# Reshaping an antibody against a cold-shock domain

The target was a protein containing a cold-shock domain, a small β-barrel fold known for binding single-stranded nucleic acids. The site lay across an aromatic face of the barrel and the loops and short helix around it.

Target sequence: MIKGTCKWFNATKGYGFIAVEGEDDVFVHISEVQKCGITLEEGAVVTFEKQVGNNGKQSACNLALAE

Starting antibody Fv: VH: EVQLVQSGAEVKKPGSSVKVSCKASGGTLDRYTFSWVRQAPGQGLEWMGVIIFYFGATNYAQKFQGRVTITADESTSTAYMELSSLRSEDTAVYYCARSDEFALNIVYWGQGTLVTVSS VL: NFMLTQPHSVSESPGKTVTISCTRSSGSITSGLFQWYQQRPGSAPTTVIYENTKRMSGVPDRFSGSIDSSSNSASLTISGLKTEDEADYYCQSADLVKYFNVFGGGTKLTVL

Predicted complex (target, then binder):
């Protein structure tokens, strides 16, 4: 479980990025945001897991807002 | 300027398969999606499926599920669409198309590849 | 899944304005962005409008796109019609959650 901060999210384009201290930004798609029923905005602190696609690219899944 | 260059026209028999290539200029594929869209003679545009590089996923229109496979070779910046169990109604021009960066839209079009299925 | 419905054909005189509609059957029009393509006979489609309202490079400013939530539709408006605008026009949008694209059925524009 990884903790990060939403760098930006564009709900109309359907994606954004989560900043993780000491790591590259992590791609997040609107489908994952909608699964957890949250509104993801710049500065939101989240916990998530990395999933690996069939081409080896990583993205966020199992998102939750953190306190 | 983005250029998508597709392989040449093909004539196929019913029951066979076709594999169409689409080479993208400018190198990397990893920030884009590539869709395949076909157009039968006198008909409209029909979306077949997509490969989503920045997400590592593929998705296919239900009509083509089980007959279409979309792949790519990132080392050659080339996307592929293979359609199996061809029928005469699969005669169409097949287009590849690319999204904007990190989008799911269709913005840049290849020149098209005519596939004719006849006995 | 949703469908995009366009009129089969529209016609108008040179110099006039035409609007081509693209109505989304279910779910909100604002759930995805719309593109518009022009296709002349024997040619591949080319994009004229992307992201609802943005013109592709080289597309004249007489082409414009818009969204109307009350009718749940997108529109392509072409003012100052020229005979070279005679073509088929398609709208497209995507389902961003389920990863699929939908095309409208296409509209044949005749410039009389």

Numbering runs sequentially along each chain. All structures were computed, and each mutation's effect was inferred from those predictions rather than measured.

In the starting model, heavy-chain Y54, F55 and F102 together covered target Y15, F17 and F27. Heavy-chain D30 formed a salt bridge with target K57, as did light-chain E51 with target K13. Light-chain Y99 hydrogen-bonded to target H29 and S31.

## The light-chain loops and CDR-H3

With light-chain L33Y in place, the binder was predicted to bind about as well as before. In CDR-L1, leucine had rested against target T12, and the larger tyrosine also reached K13. The extra contact brought no evident advantage, so the starting design remained the running best.

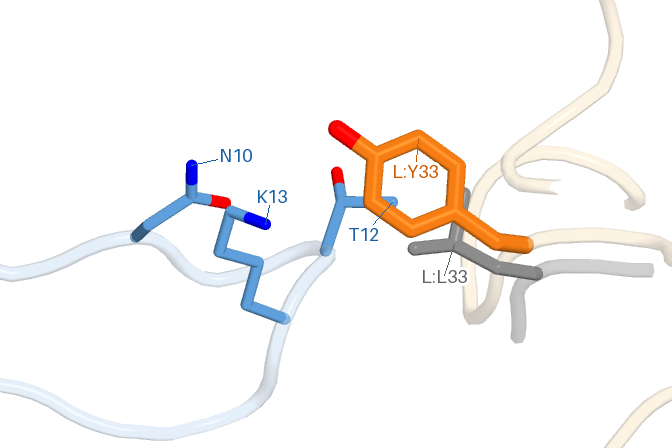
Light-chain L33Y beside target N10, T12 and K13, with the old side chain gray, the new one orange and target residues blue. Throughout, dashed lines are the polar contacts of just the one model drawn; the text follows the consensus of the predictions, so the two can differ.

For the light-chain L33Y/A94S/Y99L variant, predicted binding was again little different, and the mutations were not kept. Y33 reached target T12 and K13, while CDR-L3 position 94 made no consistent contact as either residue. L99 lost tyrosine's hydrogen bonds and only grazed target H29, suggesting that those bonds were dispensable here.

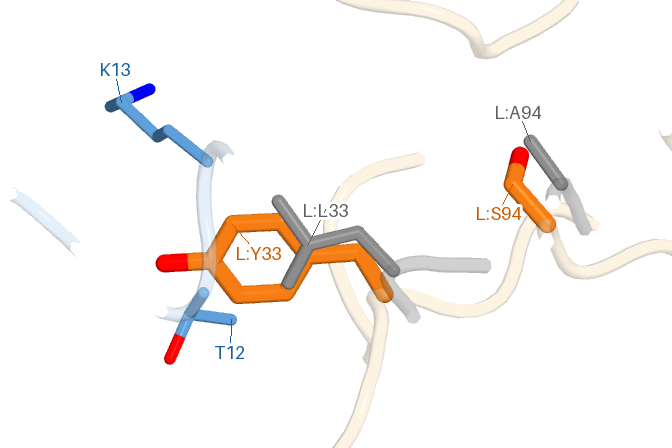
Light-chain L33Y/A94S, shown with target T12 and K13.

Heavy-chain T58S/E101V/L104G weakened predicted affinity and was dropped. The original residues had only brushed target N54, Y15 and H29, respectively, and the variant could not be placed reliably on the target. Losing a charge and adding a flexible glycine may have unsettled CDR-H3, but the contacts gave no explanation.

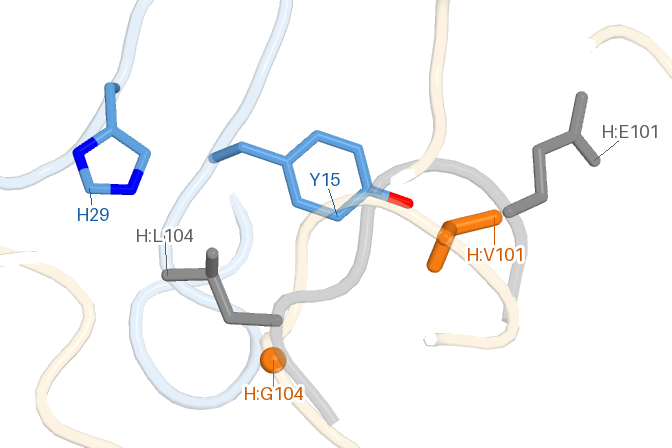
Heavy-chain E101V/L104G, laid onto the earlier design's pose, with target Y15 and H29.

When heavy-chain F102L and light-chain Y99L were introduced, the modelled complex was about as tight as the start, which remained the running best. Heavy-chain L102 kept target Y15 and F27 but lost F17, and light-chain L99 lay against target H29 without tyrosine's hydrogen bonds. New contacts, including a hydrogen bond from heavy-chain E101 to target Y15, may have offset these losses.

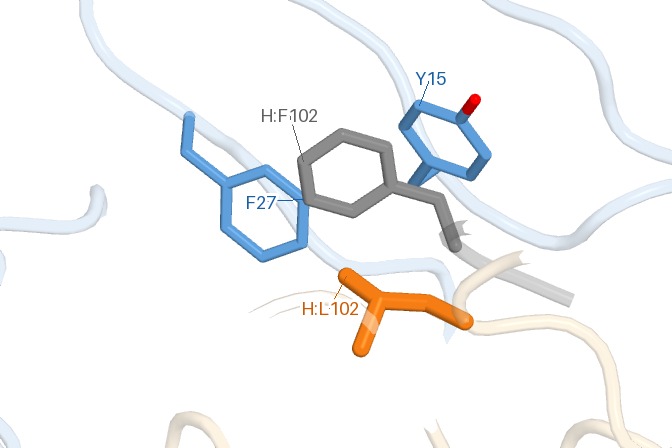
Heavy-chain F102L with target Y15 and F27, the old binder laid onto the new pose.

## The aromatic face and its edges

Heavy-chain Y54F/E101D with light-chain Y99R strengthened predicted binding and became the running best. In CDR-H2, Y54 had contacted only target F27, whereas F54, lacking the hydroxyl, also met K57, Q58 and S59. Heavy-chain E101 had merely skimmed target Y15. The shorter D101 packed against it, hydrogen-bonded to it and formed a salt bridge with target K13.

Light-chain R99 gave up tyrosine's hydrogen bonds and hardly reached target H29. The contacts thus pointed toward the heavy chain, although no mutation was tested alone.

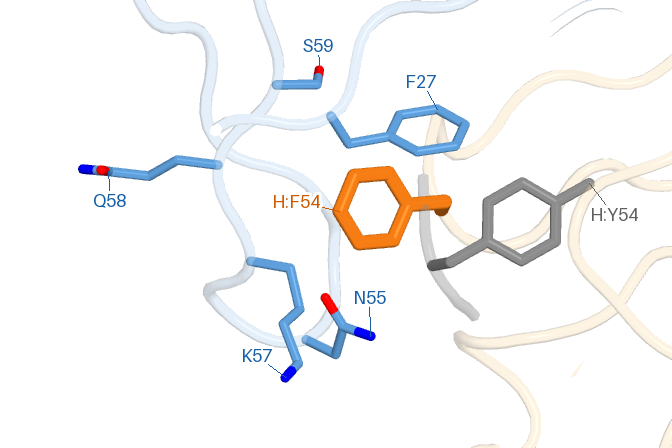
Heavy-chain Y54F among target F27, N55, K57, Q58 and S59.

With heavy-chain F102L and light-chain L33Y, predicted binding improved relative to the running best, and both were carried forward. L102 preserved the packing against target Y15 and F27 and added a backbone hydrogen bond to Y15. Y33 covered target T12 and K13, as leucine by now did. Elsewhere, light-chain R99 gained a hydrogen bond to target H29, while heavy-chain D101 lost its bond to target Y15. Both mutations had appeared in neutral variants, so their value probably depended on each other or on the intervening changes.

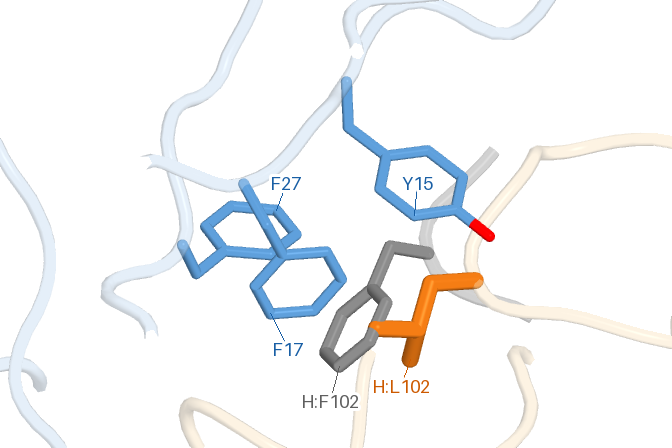
Heavy-chain F102L beside target Y15, F17 and F27.

With heavy-chain G56D and light-chain Y33R in place, the binder was expected to bind worse, and neither was retained. D56 packed against and hydrogen-bonded to target N54, but neighbouring heavy-chain F55 lost its backbone bond to that residue. R33 gained a hydrogen bond to target T12 while bringing a positive charge close to target K13. Repulsion, or the loss of glycine's flexibility, may have outweighed the new contacts.

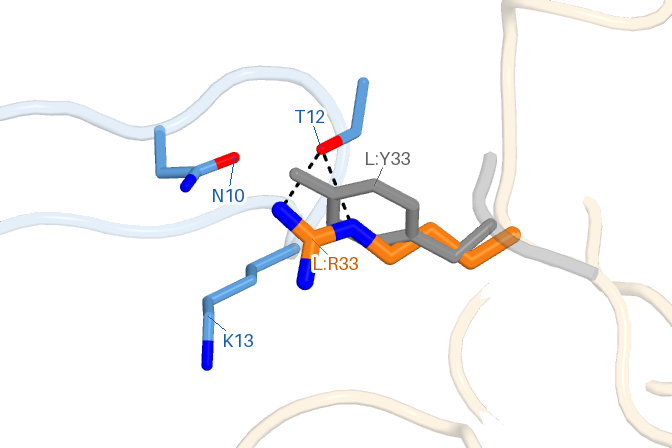
Light-chain Y33R near target N10, T12 and K13.

For the heavy-chain F55V variant, the interface was predicted to bind better, making it the running best. Phenylalanine had contacted target F27 and S59, with a backbone hydrogen bond to N54. Valine kept only F27, but adjacent heavy-chain F54 now reached target F17. The smaller hydrophobic residue plausibly let its neighbour settle onto the aromatic face, a reason to look beyond the mutated position when judging a change.

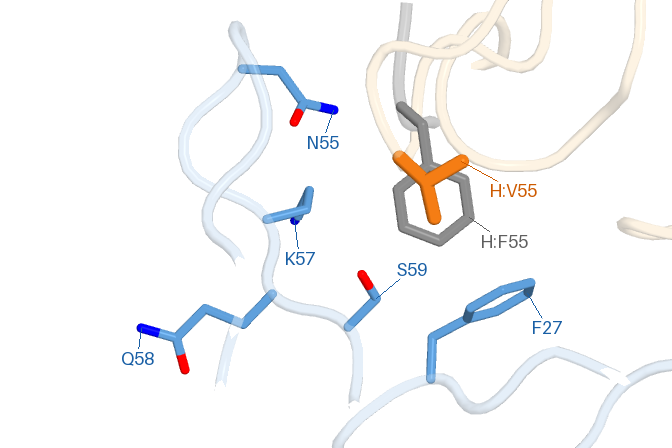
Heavy-chain F55V with target F27, N55, K57, Q58 and S59.

## Around the target's lysines and histidine

Heavy-chain D30N with light-chain L96F/R99P sharply weakened predicted affinity and was discarded. D30 had paired with target K57, L96 had lain along target T12, K13 and G14, and both L96 and R99 had hydrogen-bonded to target H29. No dependable binding arrangement emerged. The lost charge, the bulkier ring and proline's constraint on CDR-L3 were all possible causes.

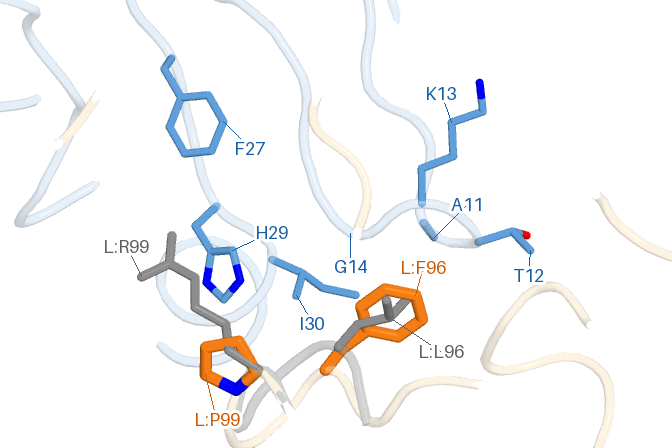
Light-chain L96F/R99P, laid onto the earlier design's pose, with target T12, K13, G14 and H29.

When heavy-chain D101G was introduced, the modelled complex was far weaker, so aspartate stayed. Glycine could not form the salt bridge to target K13. Other contacts went too, including heavy-chain L102's backbone bond to target Y15 and heavy-chain F54's packing against target F17. This single mutation suggested that aspartate both paired with the lysine and helped hold CDR-H3 in shape.

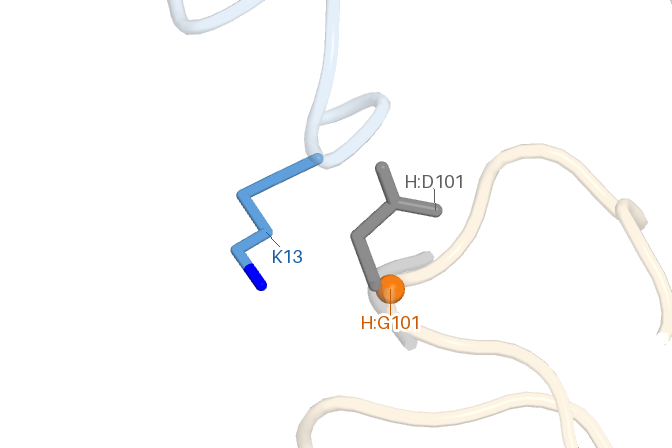
Heavy-chain D101G and target K13, the old binder laid onto the new pose.

Light-chain Y33N/E51W greatly weakened predicted binding and was set aside. Y33 had covered target T12 and K13, but the small asparagine scarcely reached T12. In CDR-L2, W51 packed against both at the cost of glutamate's salt bridge to target K13. Added bulk apparently could not make up for the lost charge and tyrosine packing, though their shares could not be separated.

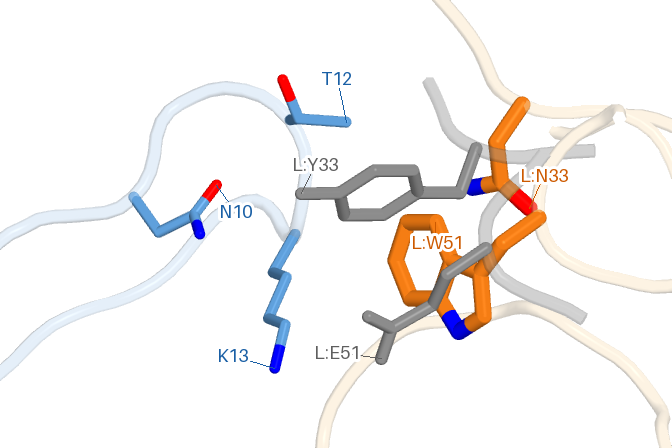
Light-chain Y33N/E51W beside target N10, T12 and K13.

With heavy-chain L102F and light-chain S31Y/R99H, predicted binding fell far below the running best, which stood. H99 preserved arginine's contacts with target H29, and light-chain position 31 stayed peripheral. Restored F102 met target F17 and F27 but lost both its packing and its backbone bond with Y15, while heavy-chain D101 lost its salt bridge to target K13. CDR-H3 may have shifted, but phenylalanine had coexisted with that bridge earlier and could not be blamed alone.

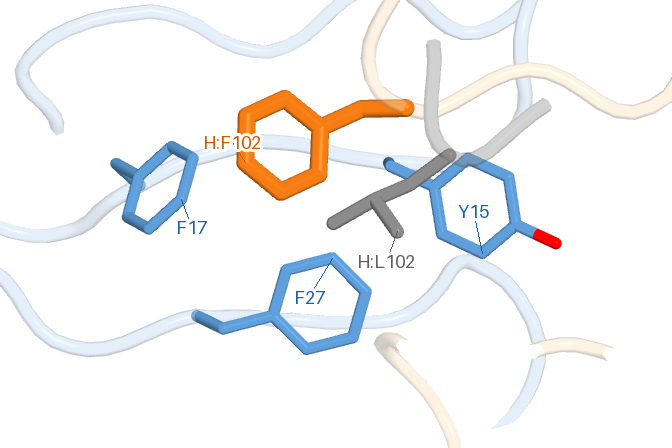
Heavy-chain L102F among target Y15, F17 and F27.

With heavy-chain A103S and light-chain G32A in place, the binder was predicted to bind better and became the running best. S103 lay against target K13 as alanine had, and A32, like glycine, only grazed target T12. The new contact was remote, a hydrogen bond from heavy-chain framework residue E74 to target N55. A subtle change in loop shape was possible, but local contacts did not explain the gain.

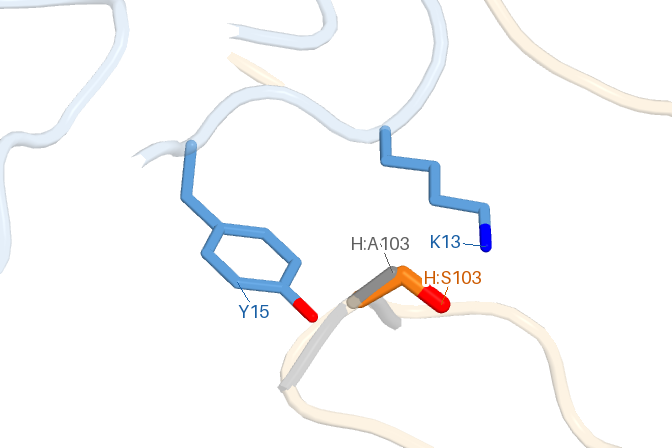
Heavy-chain A103S near target K13 and Y15.

## The heavy-chain loops and CDR-L3

For the heavy-chain D101W/L102W variant, the interface was predicted to bind far worse, and the pair was rejected. D101 had supplied a salt bridge to target K13, and L102 had fitted against target Y15 and F27. The variant's placement was too uncertain to read contacts from. Adjacent tryptophans removed the charge and probably overfilled the space.

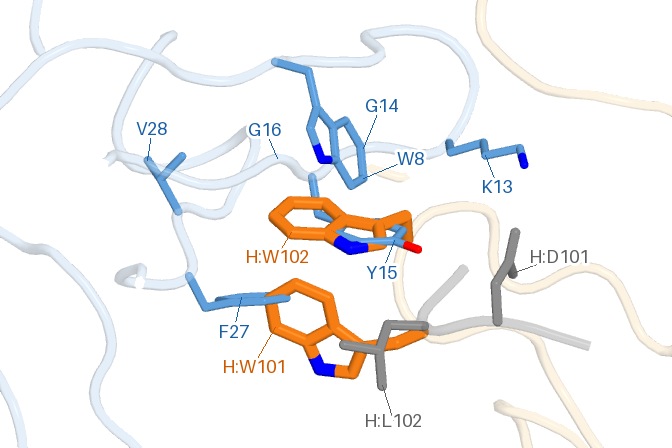
Heavy-chain D101W/L102W, laid onto the earlier design's pose, with target W8, K13, Y15 and F27.

Heavy-chain F54V/G56S/L102G lowered predicted affinity and was not adopted. V54 kept target F27 but lost F17 and K57. G102 retained the backbone bond to target Y15 but had no side chain to pack. S56 hydrogen-bonded to target N55, and heavy-chain E74 gained a salt bridge to target K57, yet these polar additions apparently did not repay the lost hydrophobic contact.

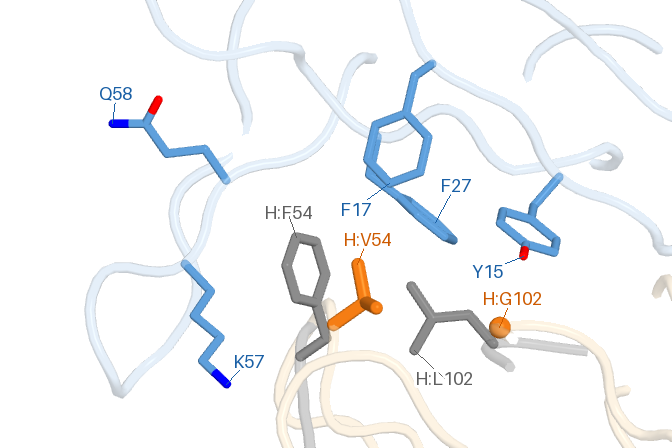
Heavy-chain F54V/L102G with target Y15, F17, F27, K57 and Q58.

When heavy-chain V55S and light-chain L96M were introduced, the modelled complex was weaker, leaving the running best unchanged. Serine exchanged valine's packing against target F27 for glancing contacts. M96 kept target K13, G14 and the backbone bond to H29 but lost T12. Either loss of packing could have been responsible.

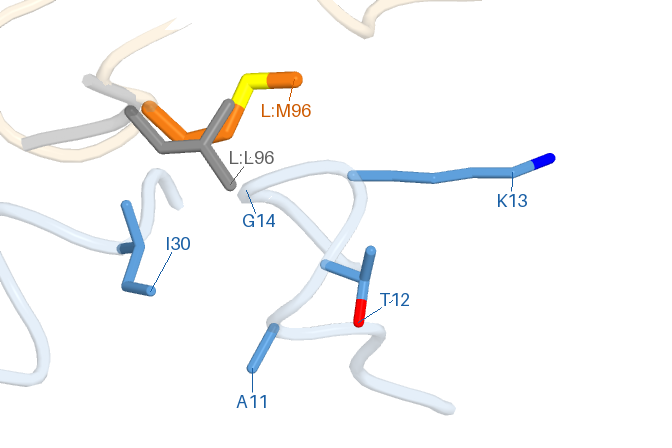
Light-chain L96M beside target A11, T12, K13, G14 and I30.

## The whole interface

The best design combined heavy-chain Y54F/F55V/E101D/F102L/A103S with light-chain G32A/L33Y/Y99R. Its interface was modelled with confidence, and it was predicted to bind far better than the start.

Final sequence: VH: EVQLVQSGAEVKKPGSSVKVSCKASGGTLDRYTFSWVRQAPGQGLEWMGVIIFFVGATNYAQKFQGRVTITADESTSTAYMELSSLRSEDTAVYYCARSDDLSLNIVYWGQGTLVTVSS VL: NFMLTQPHSVSESPGKTVTISCTRSSGSITSAYFQWYQQRPGSAPTTVIYENTKRMSGVPDRFSGSIDSSSNSASLTISGLKTEDEADYYCQSADLVKRFNVFGGGTKLTVL

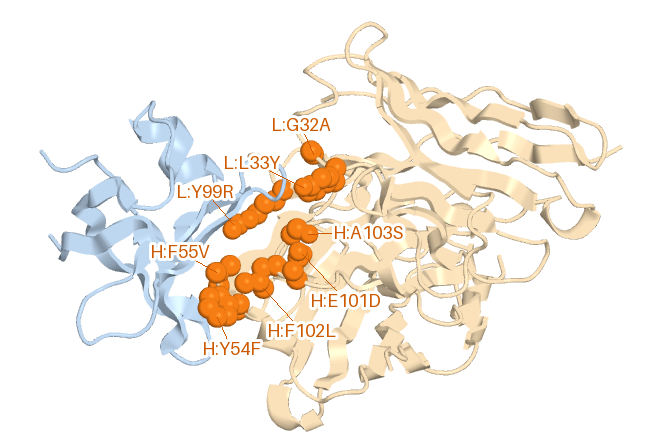
The final complex, with the target pale blue, the binder pale orange and side chains that differ from the start as orange spheres.

Over target Y15, F17 and F27, the predictions favored hydrophobic side chains of matched size: phenylalanine at heavy-chain 54, compact valine at 55 and leucine at 102. Around target K13 they favored acids, heavy-chain D101 and light-chain E51, with light-chain Y33 and L96 packing alongside. At the edges, heavy-chain D30 paired with target K57 and light-chain R99 hydrogen-bonded to target H29. Small residues, serine at heavy-chain 103 and alanine at light-chain 32, were favored as a pair.

Only heavy-chain V55 and D101 were supported by single mutations, so the other preferences were less certain. The predictions argued against removing the acids near target K13, placing a positive charge beside it, crowding CDR-H3 with tryptophans, or trading packing on the aromatic face for polar contacts at its rim.